Editing a nanobody against a DUF2442 domain-containing protein from Alteromonadales

Target sequence: MNKLSISEAANKHVTIDFNDYDNPKWSEAEKILEVELSFDRIGNQVAGIDEGIFPSFIKDDIKIDAGWDNWSGCYLLSTSKQGDELLKQLAVRLSK

Starting nanobody, numbered sequentially along the chain: QVQLQESGGGLVQAGGSLRLSCAASGRISSSYSVGWFRQAPGKEREFVAAVSWSGDTRYNADSVKGRFTISRDNAKNTVSLQMNSLKPEDTAVYYCAAAKGDTGSRRFINYWGQGTQVTVSS

Predicted structure:
């Protein structure tokens, strides 16, 4: 089973690690946020060799940062209390 | 409370070497990884190298492979980055960083230094 890890980041908000570079739950998470929940993307993609930043997901006052690195695979990072609850619910849904 | 202070930056010709040092005030507990990030003008801060509390090292593979060496001296509470075969694209502000756990992911950096400028001329 492709694993997710949910934890608290240094900004004291919820973050989800997708752990493997090719975890199929990442594409599922992107579709839920963009298509089902109607989040927009904001910011530029920054691509490095061993890490990168994806455009953030934004809707109303909720901003979810996104990226990847060699420690985490792809990741989502909340920046608000509302984002924390969203990511908790998303993680539960993705684990079904 | 931990404060990190970098030293050793400066101007060097391509092909040259520099050694950066990061001194930590306070206790960096055995649960912290310490490493280096760098930021060139107009670019995002990027990972360079890290060393865990147990001594495991990690590097940004393509940008620094074989040229940079990170080391940790727990007695002196310092971490150093030896940079050899420097290239103009290594020009950046280099930041010391500390994260709880065995991670170099920027999301978990608890402490950042003030930065030291490294400039590599062609």
């Amino acid at each position: 089973m492709n694993k997710l890890s949910i934890s608290e980041a240094a900004n004291k908000h919820v973050t989800i690690d997708f752990n493997d570079y090719d975890n199929p739950k990442w594409s599922e998470a992107e579709k839920i946020l963009e298509v089902e929940l109607s989040f927009d993307r904001i910011g530029n993609q920054v691509a490095g060799i061993d890490e990168g930043i994806f455009p953030s997901f934004i809707k109303d006052d909720i901003k979810i940062d996104a990226g990847w690195d060699n420690w985490s695979g792809c990741y989502l990072l909340s920046t608000s209390k509302q984002g924390d609850e969203l990511l908790k619910q998303l993680a539960v849904r993705l684990s079904k | 409370q931990v404060q990190l202070q970098e030293s050793g930056g400066g101007l060097v010709q391509a092909g040259g070497s520099l050694r950066l040092s990061c001194a930590a005030s306070g206790r960096i507990s055995s649960s912290y990884s310490v490493g280096w990030f760098r930021q060139a003008p107009g670019k995002e801060r990027e990972f360079v190298a890290a060393v865990s509390w147990s001594g495991d090292t990690r590097y940004n593979a393509d940008s620094v492979k074989g040229r940079f060496t990170i080391s940790r001296d727990n007695a002196k509470n310092t971490v150093s980055l030896q940079m050899n075969s420097l290239k103009p694209e290594d020009t950046a502000v280099y930041y010391c960083a500390a994260a709880k756990g065995d991670t170099g992911s920027r999301r978990f950096i608890n402490y950042w230094g003030q930065g030291t400028q490294v400039t590599v001329s062609s």

All structures and outcomes here are computed, and none has been measured in an experiment.

1. Should Y59F+N110Q be considered a downgrade from the starting design? Prediction: No, an upgrade. In the binder's CDR2, Tyr59 only grazes target Asp50, whereas Phe59 packs against target Trp71. Losing the hydroxyl may help the ring settle against that large aromatic side chain. In CDR3, Gln110 brushes target Ala10 just as Asn110 does. Neither edit is tested alone, so the gain belongs to the pair, and this candidate becomes the working design.

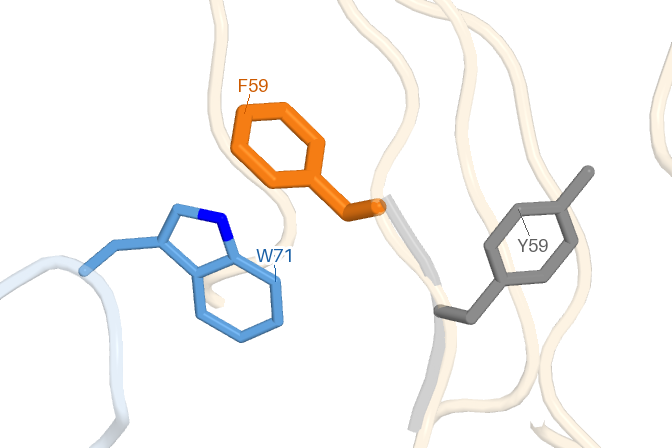
Y59F beside target Trp71, with the old binder laid onto the new pose, the old side chain in gray, the new one in orange and the target in blue. The close-ups each come from a single predicted structure, whose polar contacts are dashed; some don't hold up in repeat predictions, and the text doesn't count them.

2. How would G104F change the interaction with the target? Prediction: It would weaken it. Gly104, in the binder's CDR3, hardly reaches target Trp71, while Phe104 packs against it. Elsewhere, binder Phe47 gains packing against target Asp50, but binder Asp62 loses a backbone hydrogen bond with that residue. The rigid ring may be an awkward fit whose added contact does not repay the disturbance. The edit is dropped.

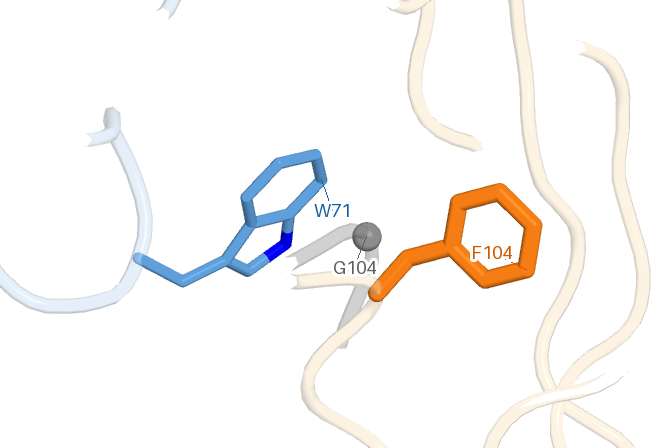
G104F beside target Trp71.

3. Can T103I+R107N be ordered without worrying about a predicted loss of binding? Prediction: No, binding likely drops sharply. The candidate cannot be placed reliably on the target. Both edits lie in CDR3, where Thr103 only skims target Trp71 but Arg107 is heavily engaged. The arginine forms a salt bridge with target Asp17, hydrogen bonds to Thr15 and Ser72, packs against Tyr75 and Leu77, and pairs its backbone with that of Ala10. Short, neutral asparagine is the likelier culprit, though the edits are not separated. Neither is kept.

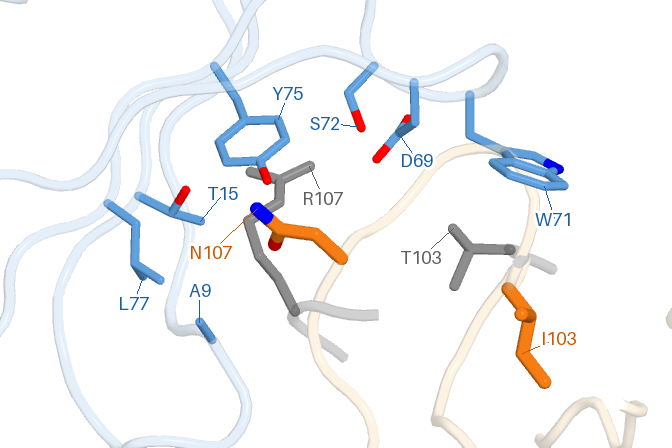
T103I+R107N laid onto the earlier pose, near target Thr15, Trp71, Ser72, Tyr75 and Leu77.

4. Is the binder expected to bind the target better with T103Y+R107M? Prediction: No, far worse. Again no dependable pose emerges. Methionine retains much of the binder arginine's length and could in principle pack on target Tyr75 and Leu77, but it has no charge for Asp17 and no side-chain donors for Thr15 or Ser72. Binder Tyr103 also adds bulk near target Trp71, so the blame cannot be assigned to one edit. The working design is unchanged.

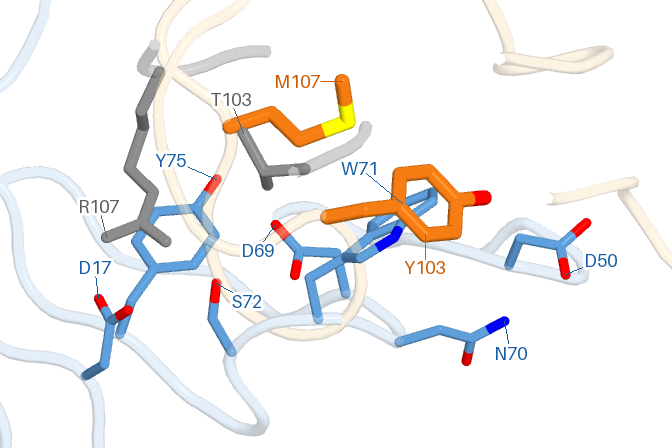
T103Y+R107M laid onto the earlier pose, near target Asp17, Asp69, Trp71, Ser72 and Tyr75.

5. Is V34M+I109F harmful or helpful to the complex with the target? Prediction: Helpful. Binder position 34, in CDR1, has no lasting contact with the target as either valine or methionine. In CDR3, Phe109 touches target Ala10 as lightly as Ile109 does. The contacts therefore do not explain the gain, although the larger side chains might support the binder's own loops. Both edits join the working design.

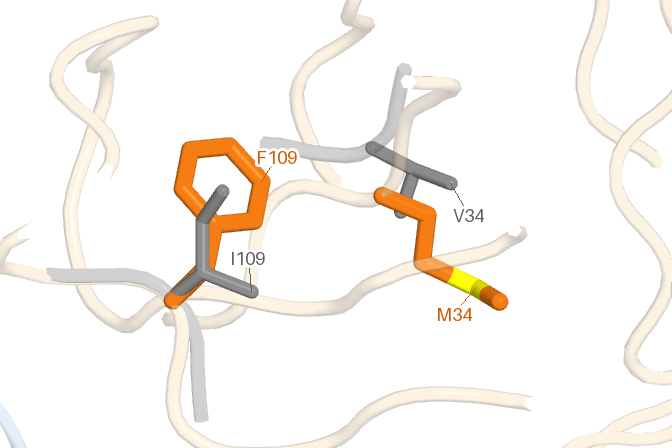
V34M+I109F, with no target residue close enough to be drawn.

6. Would S105N+Q110W make the binder better? Prediction: Probably not; it looks much worse. In the working design's CDR3, Ser105 hydrogen bonds to target Asp69, and Gln110 lies at the fringe of target Ala10 and Lys12. The candidate has no trustworthy pose. Asparagine changes the reach of a polar contact, and tryptophan puts a large ring at the interface's edge, so either could be responsible. Both are discarded.

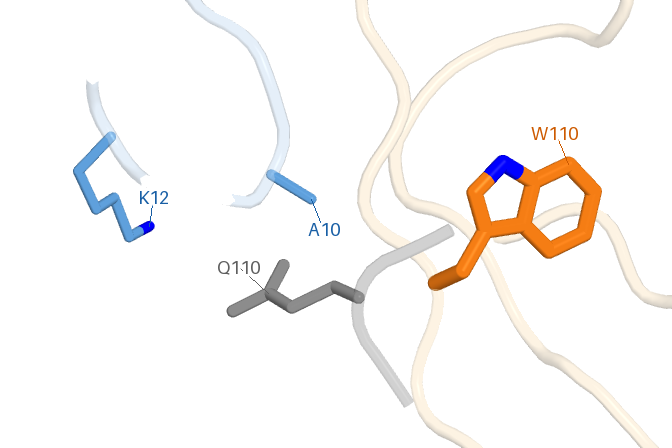
Q110W laid onto the earlier pose, near target Ala10 and Lys12.

7. Should R107Y be considered a downgrade from the working design? Prediction: Yes, a large downgrade. This single edit is enough to leave the binder without a convincing pose. In the working design, Arg107 forms salt bridges with both Asp17 and Asp69 of the target, alongside its hydrogen bonds and packing. Tyrosine offers a ring and a hydroxyl but no positive charge. The site seems to need arginine's combination of a long, flexible stem and a charged tip that donates several hydrogen bonds. Arg107 stays.

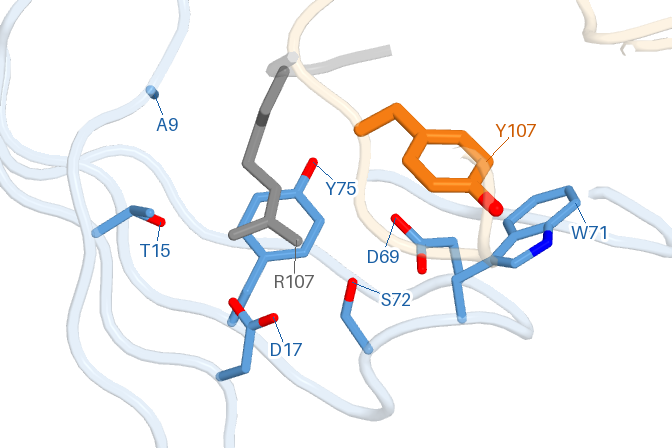
R107Y laid onto the earlier pose, near target Thr15, Asp17, Asp69, Ser72 and Tyr75.

8. How would S105N+F109Y change the interaction with the target? Prediction: It would weaken it greatly. Binder Asn105 preserves the serine's hydrogen bond to target Asp69 and adds packing against it, while binder Tyr109 grazes target Ala10 as the phenylalanine does. Nothing in these contacts accounts for the decline. Both candidates carrying S105N have fared badly, which casts suspicion on it, but each has a second edit. This pair is set aside.

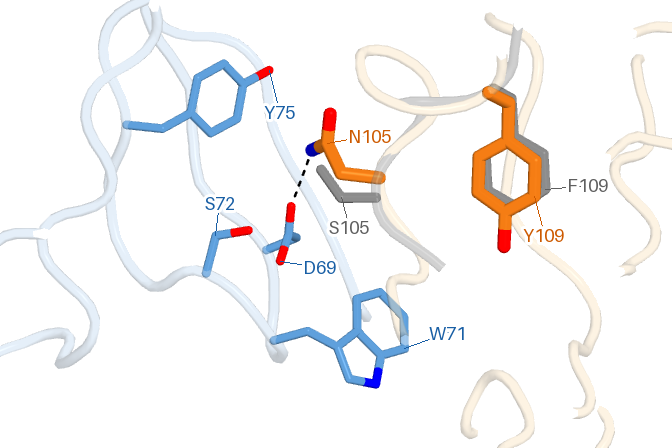
S105N+F109Y near target Asp69, Trp71, Ser72 and Tyr75.

9. Can S30D+G104P be ordered without worrying about a predicted loss of binding? Prediction: No, binding likely falls a long way. Binder position 30, in CDR1, makes no persistent target contact before or after the edit. Binder Pro104 packs against target Trp71, which the glycine scarcely touches, but the binder shifts on the target. Proline restricts the backbone and may bend CDR3 away from its preferred shape. Neither edit is carried forward.

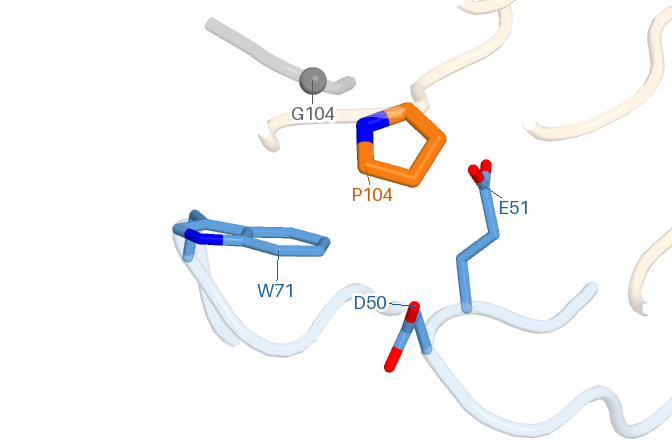
G104P near target Asp50, Glu51 and Trp71.

10. Is the binder expected to bind the target better with G104P alone? Prediction: No, much worse. The light contact between binder Gly104 and target Trp71 gives way to a complex with no settled pose. Proline is thus damaging even without S30D. Its locked backbone and missing amide hydrogen plausibly distort the loop just ahead of binder residues 105 to 108, which hold much of the interface. The working design keeps its glycine.

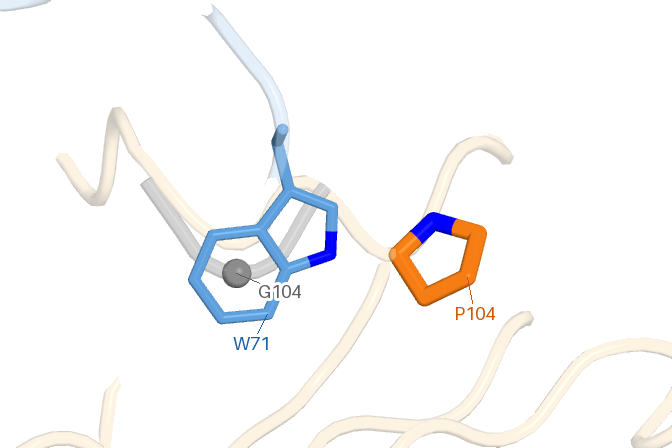
G104P laid onto the earlier pose, beside target Trp71.

11. Is R106T+F108G harmful or helpful to the complex with the target? Prediction: Very harmful. In the binder's CDR3, Arg106 forms a salt bridge with target Glu51, and Phe108 packs against target Ala9 and Thr15. Threonine cannot supply the charge, and glycine removes the ring while loosening the backbone. No reliable pose remains, and the cost of each loss cannot be separated here. Both edits are rejected.

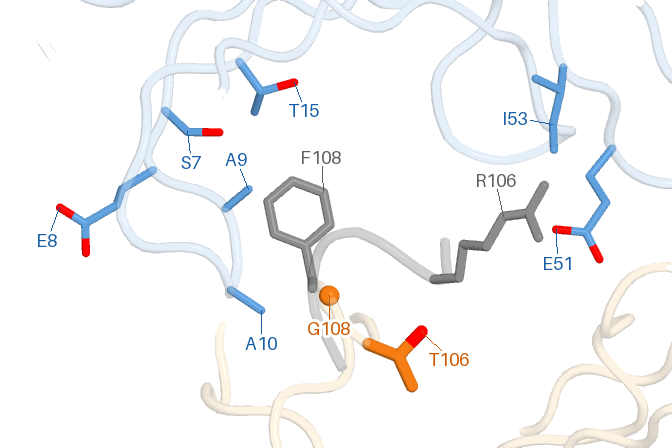
R106T+F108G laid onto the earlier pose, near target Ala9, Thr15 and Glu51.

12. Would F108L make the binder better? Prediction: Probably not; it looks far worse. Leucine keeps binder position 108 hydrophobic, yet the candidate cannot be positioned with confidence. Target Ala9 and Thr15 are small strand residues, and a broad, flat ring may cover them in a way that a shorter, branched side chain cannot. Hydrophobicity alone appears insufficient, and Phe108 is retained.

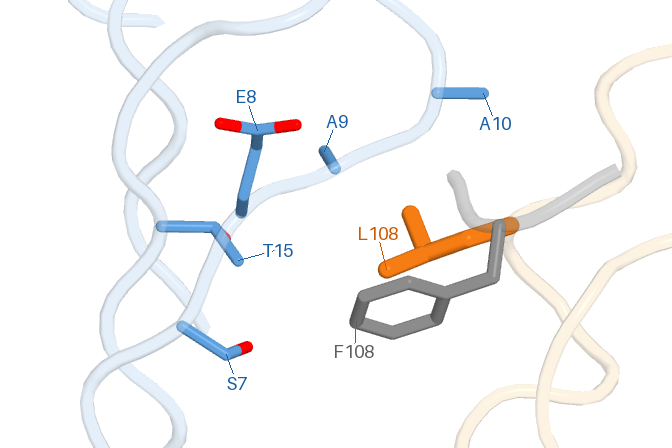
F108L laid onto the earlier pose, near target Ser7, Glu8, Ala9, Ala10 and Thr15.

13. Should G104I be considered a downgrade from the working design? Prediction: No, an upgrade. Binder Ile104 packs against target Trp71, which the glycine only brushes. Binder Thr57 now packs there too, and binder Phe59 gains contact with target Asp50 and Glu51. In exchange, the binder's framework loses the packing of Glu44 on target Val46 and Ile53, and the backbone hydrogen bond from Phe47 to target Glu51. Phenylalanine and proline can also reach Trp71 from position 104, so contact alone is not the explanation. Isoleucine may succeed by filling the space with less bulk than the first and less backbone constraint than the second. It enters the working design.

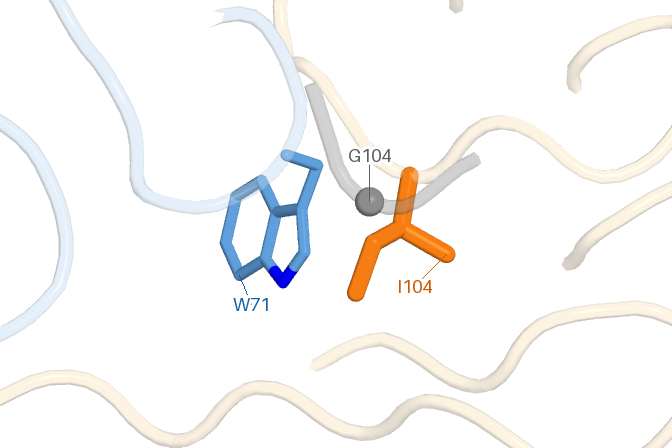
G104I beside target Trp71.

14. How would R107N+F109T change the interaction with the target? Prediction: It would weaken it severely. The candidate finds no credible pose. Binder Asn107 lacks the charge to pair with target Asp17 and probably the reach to pack on Tyr75 and Leu77. Binder Thr109 replaces a ring that has little contact with target Ala10 but may brace the loop. The result matches the earlier replacements of Arg107, though F109T could contribute. Neither edit is adopted.

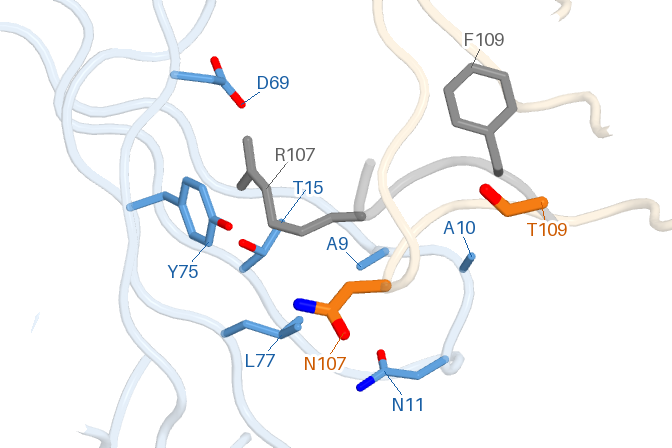
R107N+F109T laid onto the earlier pose, near target Ala10, Thr15, Asp69, Tyr75 and Leu77.

15. Can R107L+F109L be ordered without worrying about a predicted loss of binding? Prediction: No, binding likely drops steeply. Once more the pose is uncertain. Binder Leu107 is nonpolar and cannot reproduce the arginine's salt bridge with target Asp17 or its hydrogen bonds to Thr15 and Ser72. F109L looks the milder edit, since that binder position only skims target Ala10, but its own effect is unknown. The working design stands.

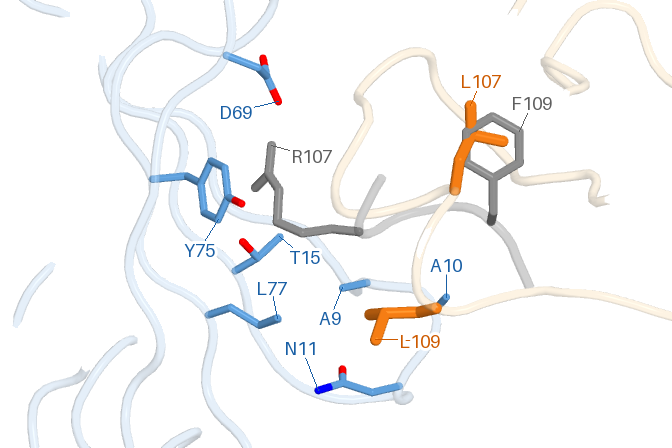
R107L+F109L laid onto the earlier pose, near target Ala10, Thr15, Asp69, Tyr75 and Leu77.

16. Is the binder expected to bind the target better with S105M+F109S? Prediction: No, far worse. Binder Met105 has no hydroxyl to maintain the serine's hydrogen bond to target Asp69, and binder Ser109 strips a large hydrophobic group from the loop near target Ala10. Either change might explain why no dependable pose is found. Both are left out.

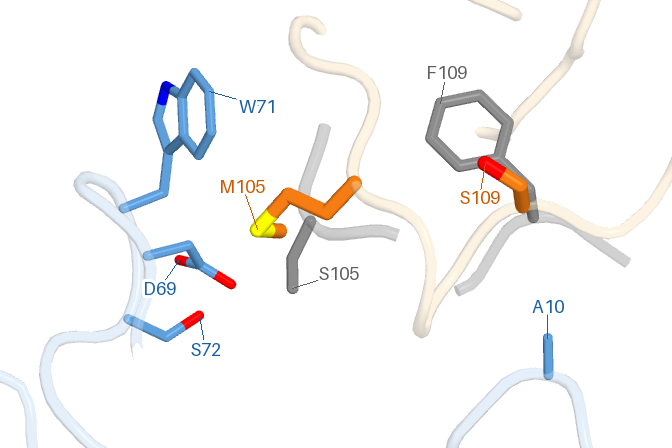
S105M+F109S laid onto the earlier pose, near target Ala10, Asp69, Trp71 and Ser72.

The best design overall is candidate 13, which carries V34M+Y59F+G104I+I109F+N110Q. It is predicted to be far better than the starting nanobody, with moderate confidence in its modelled interface.

Final sequence: QVQLQESGGGLVQAGGSLRLSCAASGRISSSYSMGWFRQAPGKEREFVAAVSWSGDTRFNADSVKGRFTISRDNAKNTVSLQMNSLKPEDTAVYYCAAAKGDTISRRFFQYWGQGTQVTVSS

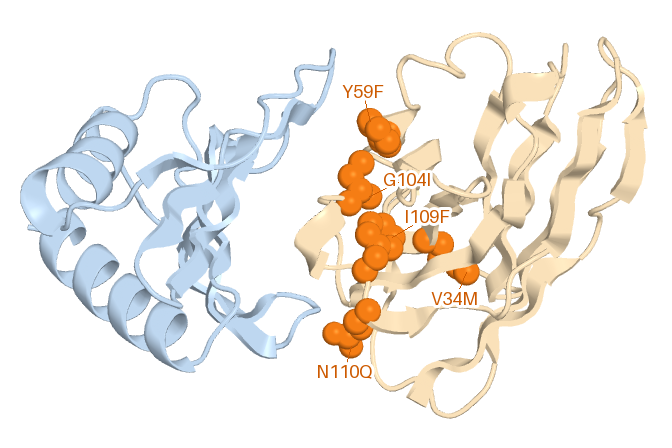
The final complex, with the target in pale blue, the binder in pale orange and the side chains that differ from the start as orange spheres.

The predictions favor a binder built around CDR3 residues 105 to 108. Binder position 107 calls for arginine, which pairs with target Asp17, hydrogen bonds to Thr15 and Ser72, and packs on Tyr75 and Leu77 while its backbone binds Ala10. Position 108 calls for phenylalanine's ring over target Ala9 and Thr15. Small, polar Ser105 facing target Asp69 and positive Arg106 facing target Glu51 also look worth keeping, though they are only ever changed alongside other residues.

Around target Trp71, the predictions favor hydrophobic packing from binder Ile104 and Phe59, joined by Thr57. The framework adds Asp62 against target Gly48 and Ile49, and Lys65 in a salt bridge with target Asp50. Binder Met34, Phe109 and Gln110 arrive in successful pairs but make little or no target contact, so their individual value is uncertain. The changes to avoid are neutral replacements for Arg107, smaller side chains at 108, and proline or phenylalanine at 104, with larger residues at 105 also suspect.